Our starting design is a nanobody of 116 residues, modelled against succinate dehydrogenase assembly factor 2 from Rhodocyclales. Every structure and binding effect here is predicted by computation, not measured at the bench.

Target: MSALLESVKWRSRRGLLELDLVFTRFYAARQESLKQADLEELQDLLVCDDHELWAMLNGSKQCDNPHWKRMVAMIRETCISPDSANECQQKG

Starting nanobody: QVQLQESGGGLVQAGGSLRLSCAASGNTHGISREGWYRQAPGKEREFVAGIAGGETFYADSVKGRFTISRDNAKNTVYLQMNSLKPEDTAVYYCAAGLYGRSGFYWGQGTQVTVSS

Backbone model:
Amino acid sequence: MSALLESVKWRSRRGLLELDLVFTRFYAARQESLKQADLEELQDLLVCDDHELWAMLNGSKQCDNPHWKRMVAMIRETCISPDSANECQQKG
Amino acid sequence: QVQLQESGGGLVQAGGSLRLSCAASGNTHGISREGWYRQAPGKEREFVAGIAGGETFYADSVKGRFTISRDNAKNTVYLQMNSLKPEDTAVYYCAAGLYGRSGFYWGQGTQVTVSS
């Protein structure tokens, strides 16, 4: 569990500011509640290239991949919603 | 293309130290994250440590004993391994991920053997 969590956190560091902020906020809010299946879905999602990943997370592209859809929704609910985004920014 | 070359592996007694190096060459300007994995005989490759943007990540089994660092001028990542245990015996692989891409480039591996 913890080795997988650390590796997905590292793989989430893409070097693109918007993505790095989204994932930092996501793990700050959710990492203690993530189960093995969530981490495996994250690992799968993270094979997606940065432009497509950011487009799905910011809402400019609909996620049609059934293997990624749940995790994209979870990240968007946590980090892209107005309440979650405001909370994360206020703590920075 | 990015090429990764590991070095610094070898035989060491338990409690000893080794420093692994991973030198990157080729189109290295886009490297955004580097890390180390290891694979012991009969086991799957497992995450050891990673570095990205100055932030470091460690598997629980090595936290406090291993330190990952980067020399930007040399395009080289280091894994300082202290307080080595026989359980650390494995082939250690360097990995580098590029900005804008999801995949990793991998080195060929360097053997670390820790004797009791």

Residues are numbered sequentially along each chain, without an antibody numbering scheme. The nanobody sits against the target helix carrying Trp10, which is touched by framework residues Tyr37 and Phe47 and by all three binding loops: Arg33 in CDR1, Phe57 in CDR2 and Phe104 in CDR3. The binder's Glu55 forms a salt bridge with target Arg13, and CDR3 reaches a second target stretch, from Val47 to Asp50.

Every mutation is in the nanobody, and each mutant is compared with the parent, the best design so far.

## Positions 52 and 104

What happens if we change alanine 52 to isoleucine in CDR2 and phenylalanine 104 to aspartate in CDR3? Computed binding goes down. Ile52 adds contact with target Trp10, and Asp104 turns packing against target Arg11 into a salt bridge. But the binder's Ile51, Gly100 and Ser102 lose hydrogen bonds, which may outweigh the gains. We cannot assign the loss to either mutation alone.

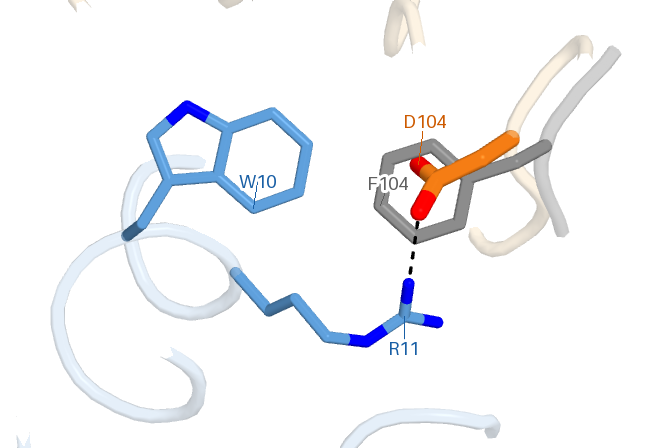
Phenylalanine 104 to aspartate near Trp10 and Arg11, with the old side chain gray, the new one orange and target residues blue. These views use one predicted model apiece and draw its polar contacts as dashes; the discussion ignores those that don't recur across predictions.

## Position 33

How about arginine 33 to phenylalanine, in CDR1? This is predicted to be strongly deleterious. Arg33 lies against target Trp10, with its positive charge close to target Arg14. Phenylalanine removes that charge, but the mutant has no reliable pose from which to read contacts. Perhaps a rigid, nonpolar ring fits poorly here.

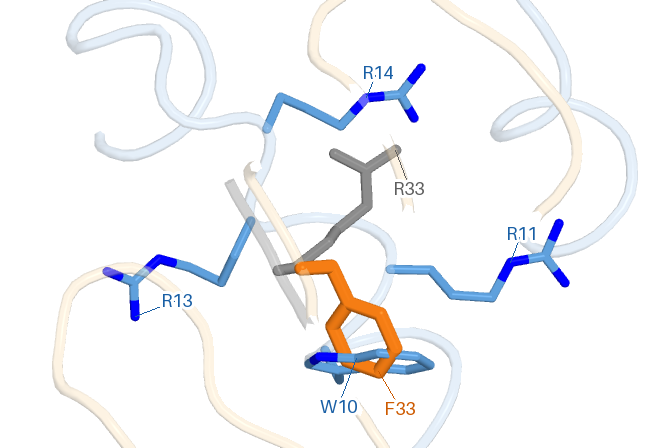
Arginine 33 to phenylalanine, laid onto the parent's pose, with target Trp10, Arg11, Arg13 and Arg14.

## Position 57

What does phenylalanine 57 to tryptophan do in CDR2? Computed binding stays about level. Both rings rest on target Lys9, Trp10 and Arg13, so the larger one finds no new partner, while the binder's Ala52 and Tyr58 lose contacts.

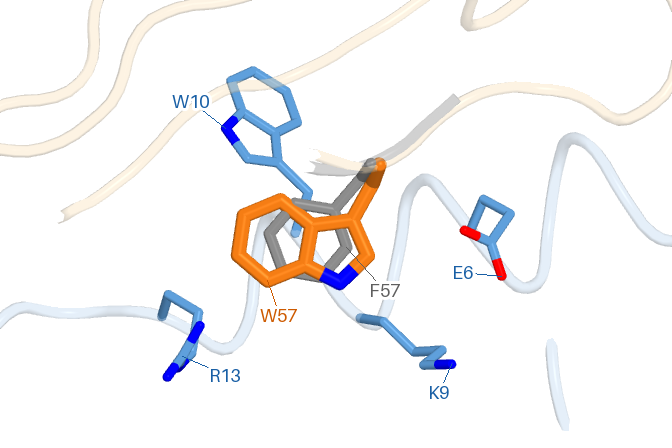
Phenylalanine 57 to tryptophan, with target Glu6, Lys9, Trp10 and Arg13.

## Position 58

And next door, tyrosine 58 to asparagine? The prediction is neutral. This residue hydrogen-bonds to target Glu6 through its own backbone, which asparagine does just as tyrosine did.

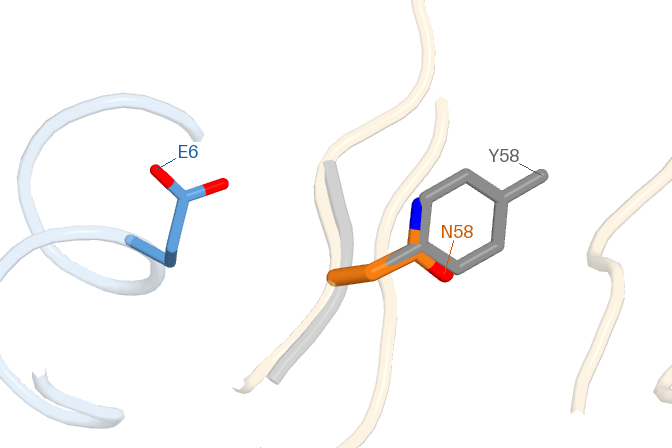
Tyrosine 58 to asparagine beside target Glu6.

## Position 53

Suppose we change glycine 53 to arginine, also in CDR2? Computed binding hardly moves. Glycine only grazes target Arg13, and arginine only grazes target Gly15, so the long side chain finds no firm partner.

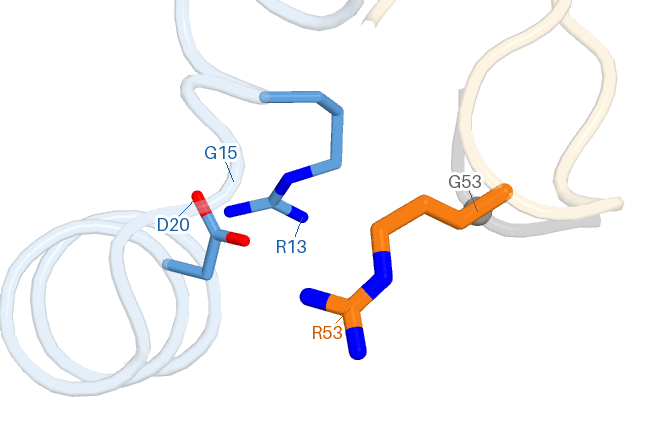
Glycine 53 to arginine, with target Arg13, Gly15 and Asp20.

## Position 101

What of arginine 101 to lysine, in CDR3? It is predicted to be neutral. The positive charge is retained, and either side chain makes only glancing contact with target Arg14, Asp49 and Asp50.

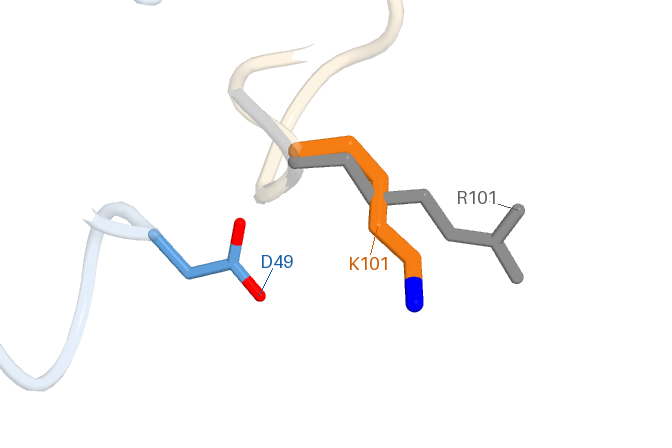
Arginine 101 to lysine near target Asp49.

## Position 57 again

What follows from phenylalanine 57 to tyrosine? Computed binding is essentially unchanged. Tyrosine keeps the ring's packing, extends it to target Glu6 and hydrogen-bonds to target Arg13, while the binder's Ser102 loses contact with target Cys48. An added hydrogen bond need not bring a net gain, perhaps because it replaces bonds to water.

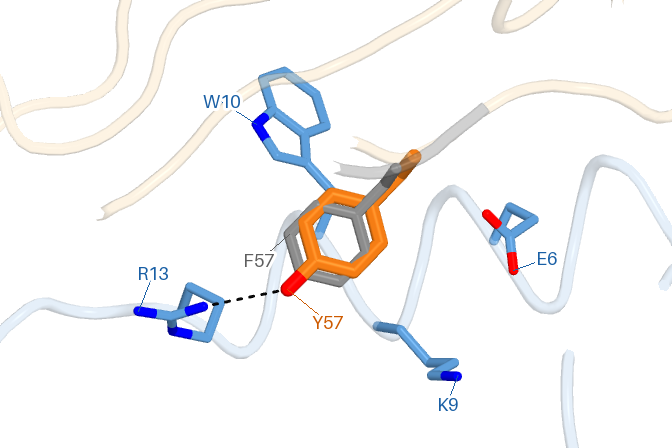
Phenylalanine 57 to tyrosine, with target Glu6, Lys9, Trp10 and Arg13.

## Position 97

What if we change glycine 97 to isoleucine, at the base of CDR3? Computed binding goes up sharply, and this mutant becomes the parent. Glycine had no lasting contact with the target, whereas isoleucine packs against target Trp10. The binder's Arg33 also gains packing and hydrogen bonding with target Arg11. The likely explanation is that a branched, nonpolar side chain fills empty space beside the tryptophan ring.

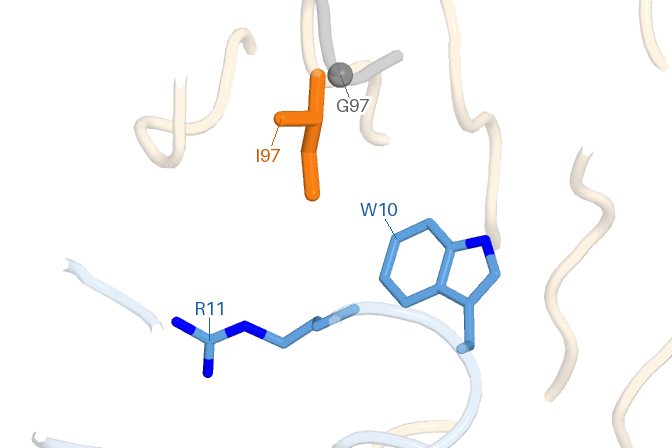
Glycine 97 to isoleucine, with target Trp10 and Arg11.

## Position 33 again

With Ile97 in place, how does arginine 33 to asparagine fare? It is predicted to be beneficial, and we carry it forward. In the parent, Arg33 hydrogen-bonds to the backbone of target Arg11 and Arg13, but sits near the like charge of target Arg14. Asn33 bonds to the backbone of target Trp10 and Arg13 and still packs on Trp10.

A small, neutral amide plausibly supplies hydrogen bonds without the repulsion. That may not be the whole story, since CDR3's contacts change too: Arg101 takes over the arginine's former backbone partners, itself approaching target Arg14, while Ser102 and Phe104 lose contacts.

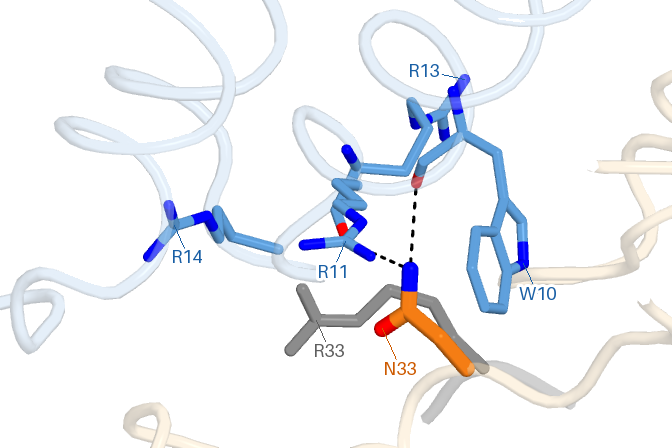
Arginine 33 to asparagine, with target Trp10, Arg11, Arg13 and Arg14.

## Another side chain at 33

What about asparagine 33 to leucine? Computed binding goes down steeply. Leucine is similar in size and packs against target Trp10 and Arg11, but its side chain cannot hydrogen-bond. The pose shifts, and the binder's Arg101 also loses its bonds to the target backbone. Together with the phenylalanine result, this suggests that position 33 needs a polar group.

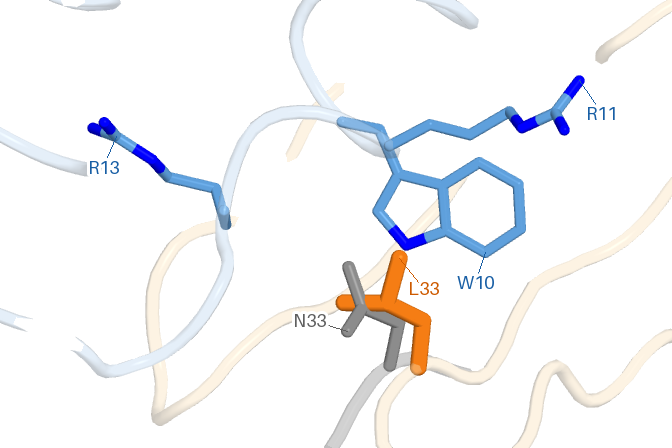
Asparagine 33 to leucine, with target Trp10, Arg11 and Arg13.

## Positions 102 and 104

Now take serine 102 to glycine together with phenylalanine 104 to leucine: what happens? Computed binding goes up, and both CDR3 mutations join the parent. Ser102 had no stable contact, and Phe104 only brushed target Arg11. Now the backbone of Gly102 hydrogen-bonds to target Arg11 and Asp49, and Leu104 packs against target Trp10 and Arg11.

Elsewhere, the binder's Ile97 reaches target Arg11 and Gly100 bonds backbone to backbone with target Asp50, though Arg101 gives up its bonds to the target backbone. Glycine's flexibility and leucine's smaller bulk may let the loop settle closer, but we cannot separate their contributions.

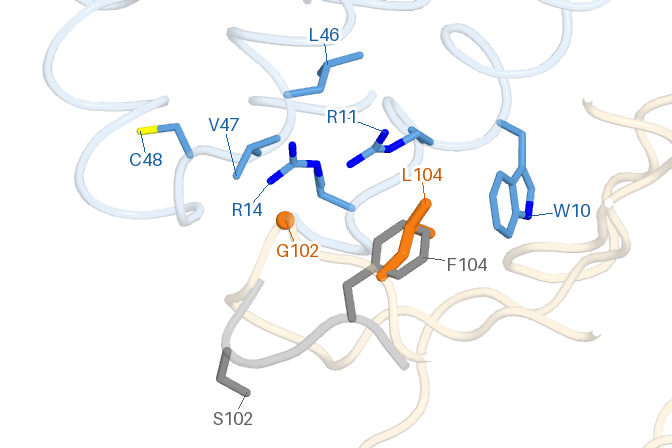
Serine 102 to glycine and phenylalanine 104 to leucine, with the old binder laid onto the new pose beside target Trp10, Arg11, Arg14 and Leu46 to Cys48.

## Position 34

What comes of glutamate 34 to tryptophan, in CDR1? The predicted effect is neutral. Despite the lost charge and added bulk, the contact is the same: a hydrogen bond from this residue's backbone to target Trp10.

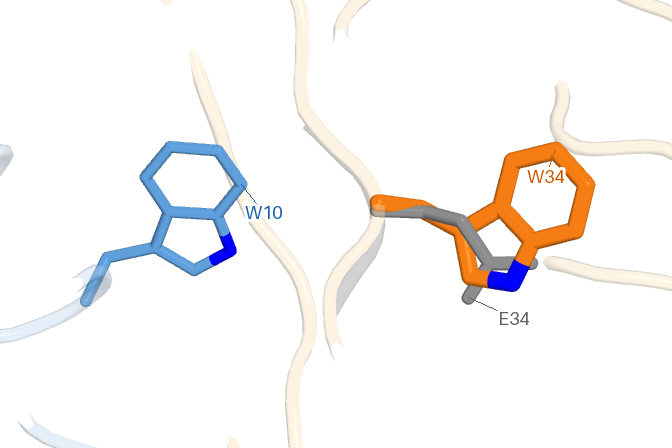
Glutamate 34 to tryptophan beside target Trp10.

## Position 34 again

And glutamate 34 to asparagine? Computed binding again holds steady. The backbone bond to target Trp10 survives with a small polar residue too, suggesting that the side chain contributes little.

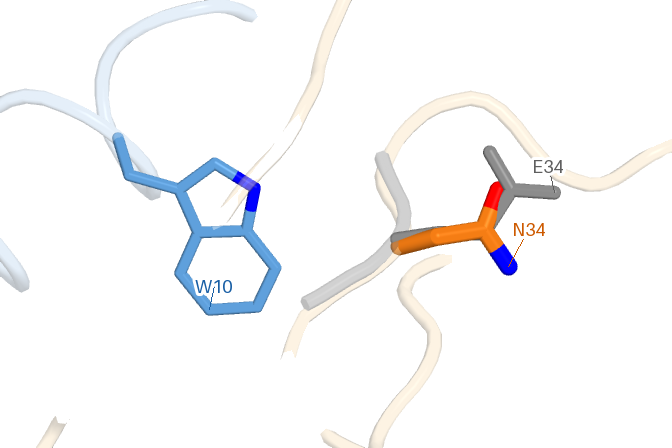
Glutamate 34 to asparagine beside target Trp10.

## Position 99

How does tyrosine 99 to glycine play out in CDR3? It is predicted to be deleterious. Tyr99 only skims target Arg14 and Gly15, and glycine skims target Asp50, so direct contacts explain little. However, the binder's Ile97 loses its packing on target Trp10. The tyrosine may help hold the loop in shape.

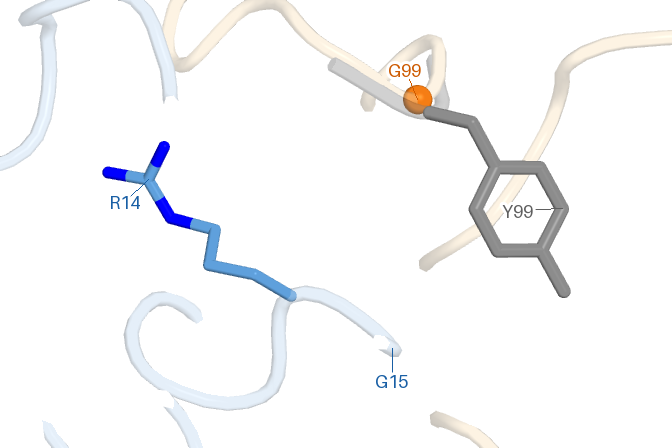
Tyrosine 99 to glycine, with target Arg14 and Gly15.

## Positions 100 and 102

What if we combine glycine 100 to isoleucine with glycine 102 to serine? Computed binding goes down a long way. The backbone bond between Gly100 and target Asp50 disappears, and Ile100 scarcely reaches target Asp49. Ser102 keeps the bond to target Arg11 and adds bonds to target Arg14 and Val47, but loses the one to Asp49. The loop may need glycine to lie along the target's aspartates, though neither mutation is tested alone.

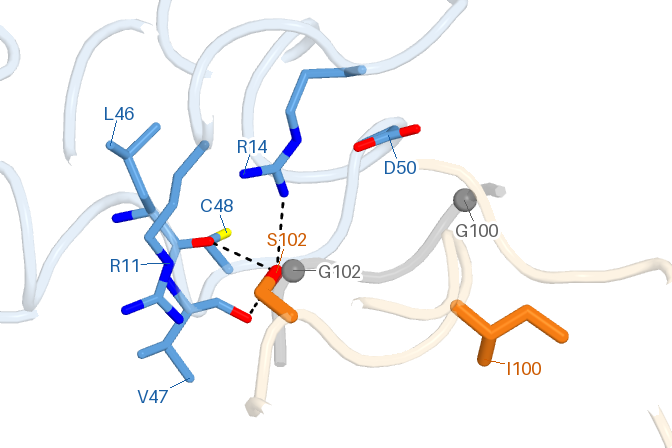
Glycine 100 to isoleucine and glycine 102 to serine, with target Arg11, Arg14, Leu46 to Cys48 and Asp50.

## Positions 100 and 104

Consider glycine 100 to glutamine with leucine 104 to asparagine: what is the result? The pair is predicted to be strongly deleterious. Gln100 packs against target Asp50 but loses the backbone bond. Asn104 hydrogen-bonds to target Arg11 but no longer packs on it or on Trp10. Either loss could be responsible; as with Asp104 earlier, a polar contact here accompanies a fall in computed binding.

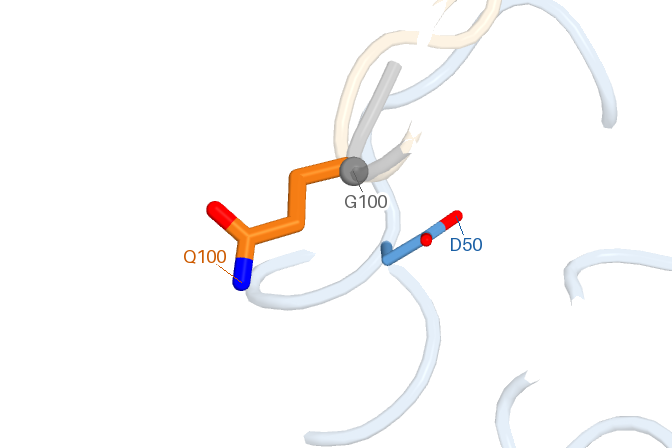
Glycine 100 to glutamine beside target Asp50.

## Position 58 again

What does tyrosine 58 to glutamine bring? Computed binding stays much the same. In this parent, Tyr58 has only marginal contact with target Glu6, and so does glutamine.

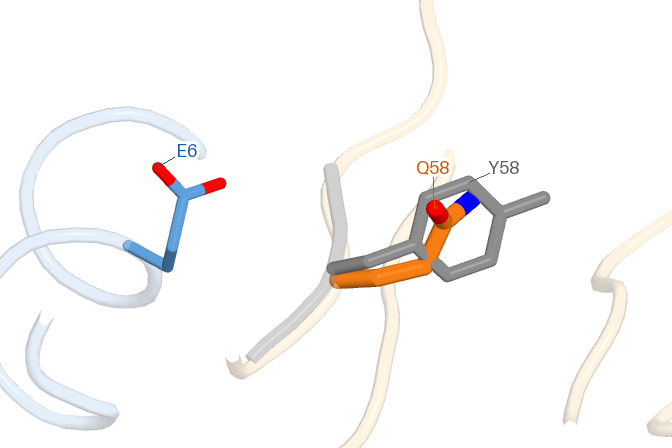
Tyrosine 58 to glutamine near target Glu6.

## Another side chain at 34

How about glutamate 34 to phenylalanine? This is predicted to be neutral. The backbone bond to target Trp10 persists. The binder's Glu55 loses its salt bridge with target Arg13, which suggests that this bridge is dispensable here.

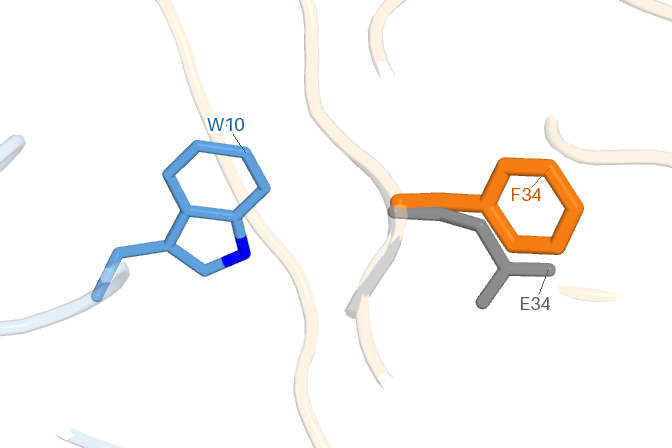
Glutamate 34 to phenylalanine beside target Trp10.

## What the target wants

The best design carries glycine 97 to isoleucine, arginine 33 to asparagine, serine 102 to glycine and phenylalanine 104 to leucine. Its computed binding is far above that of the start, and its interface is predicted with confidence.

Final nanobody: QVQLQESGGGLVQAGGSLRLSCAASGNTHGISNEGWYRQAPGKEREFVAGIAGGETFYADSVKGRFTISRDNAKNTVYLQMNSLKPEDTAVYYCAAILYGRGGLYWGQGTQVTVSS

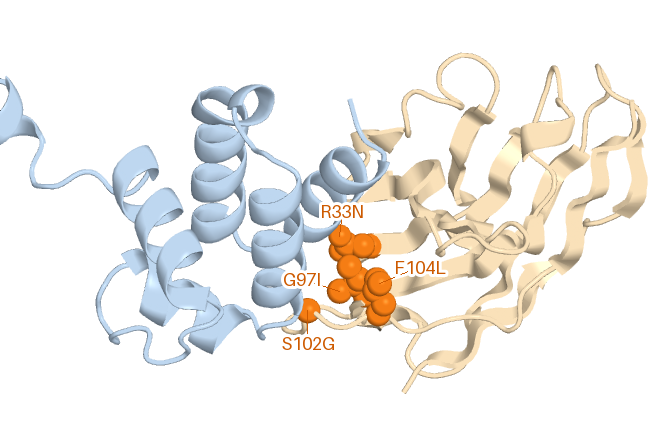
The whole final complex, with the target pale blue, the binder pale orange and side chains that differ from the start as orange spheres.

Above all, the predictions favor enclosing target Trp10. The binder's Tyr37, Phe47 and Phe57 provide aromatic packing, while Ile97 and Leu104 lay nonpolar surface against both Trp10 and target Arg11. At binder position 33, they favor a small, neutral side chain that hydrogen-bonds to the target backbone. In CDR3, they favor keeping Tyr99, along with glycines at 100 and 102, whose backbones bond to target Arg11, Asp49 and Asp50. The evidence for 100, 102 and 104 comes only from paired mutations.

Binder positions 34, 53, 58 and 101 tolerate the substitutions tried, and 57 accepts each aromatic ring tested. The predictions argue against a nonpolar residue at 33 or glycine at 99 and, less certainly, against adding a side chain at 100 or a polar one at 104.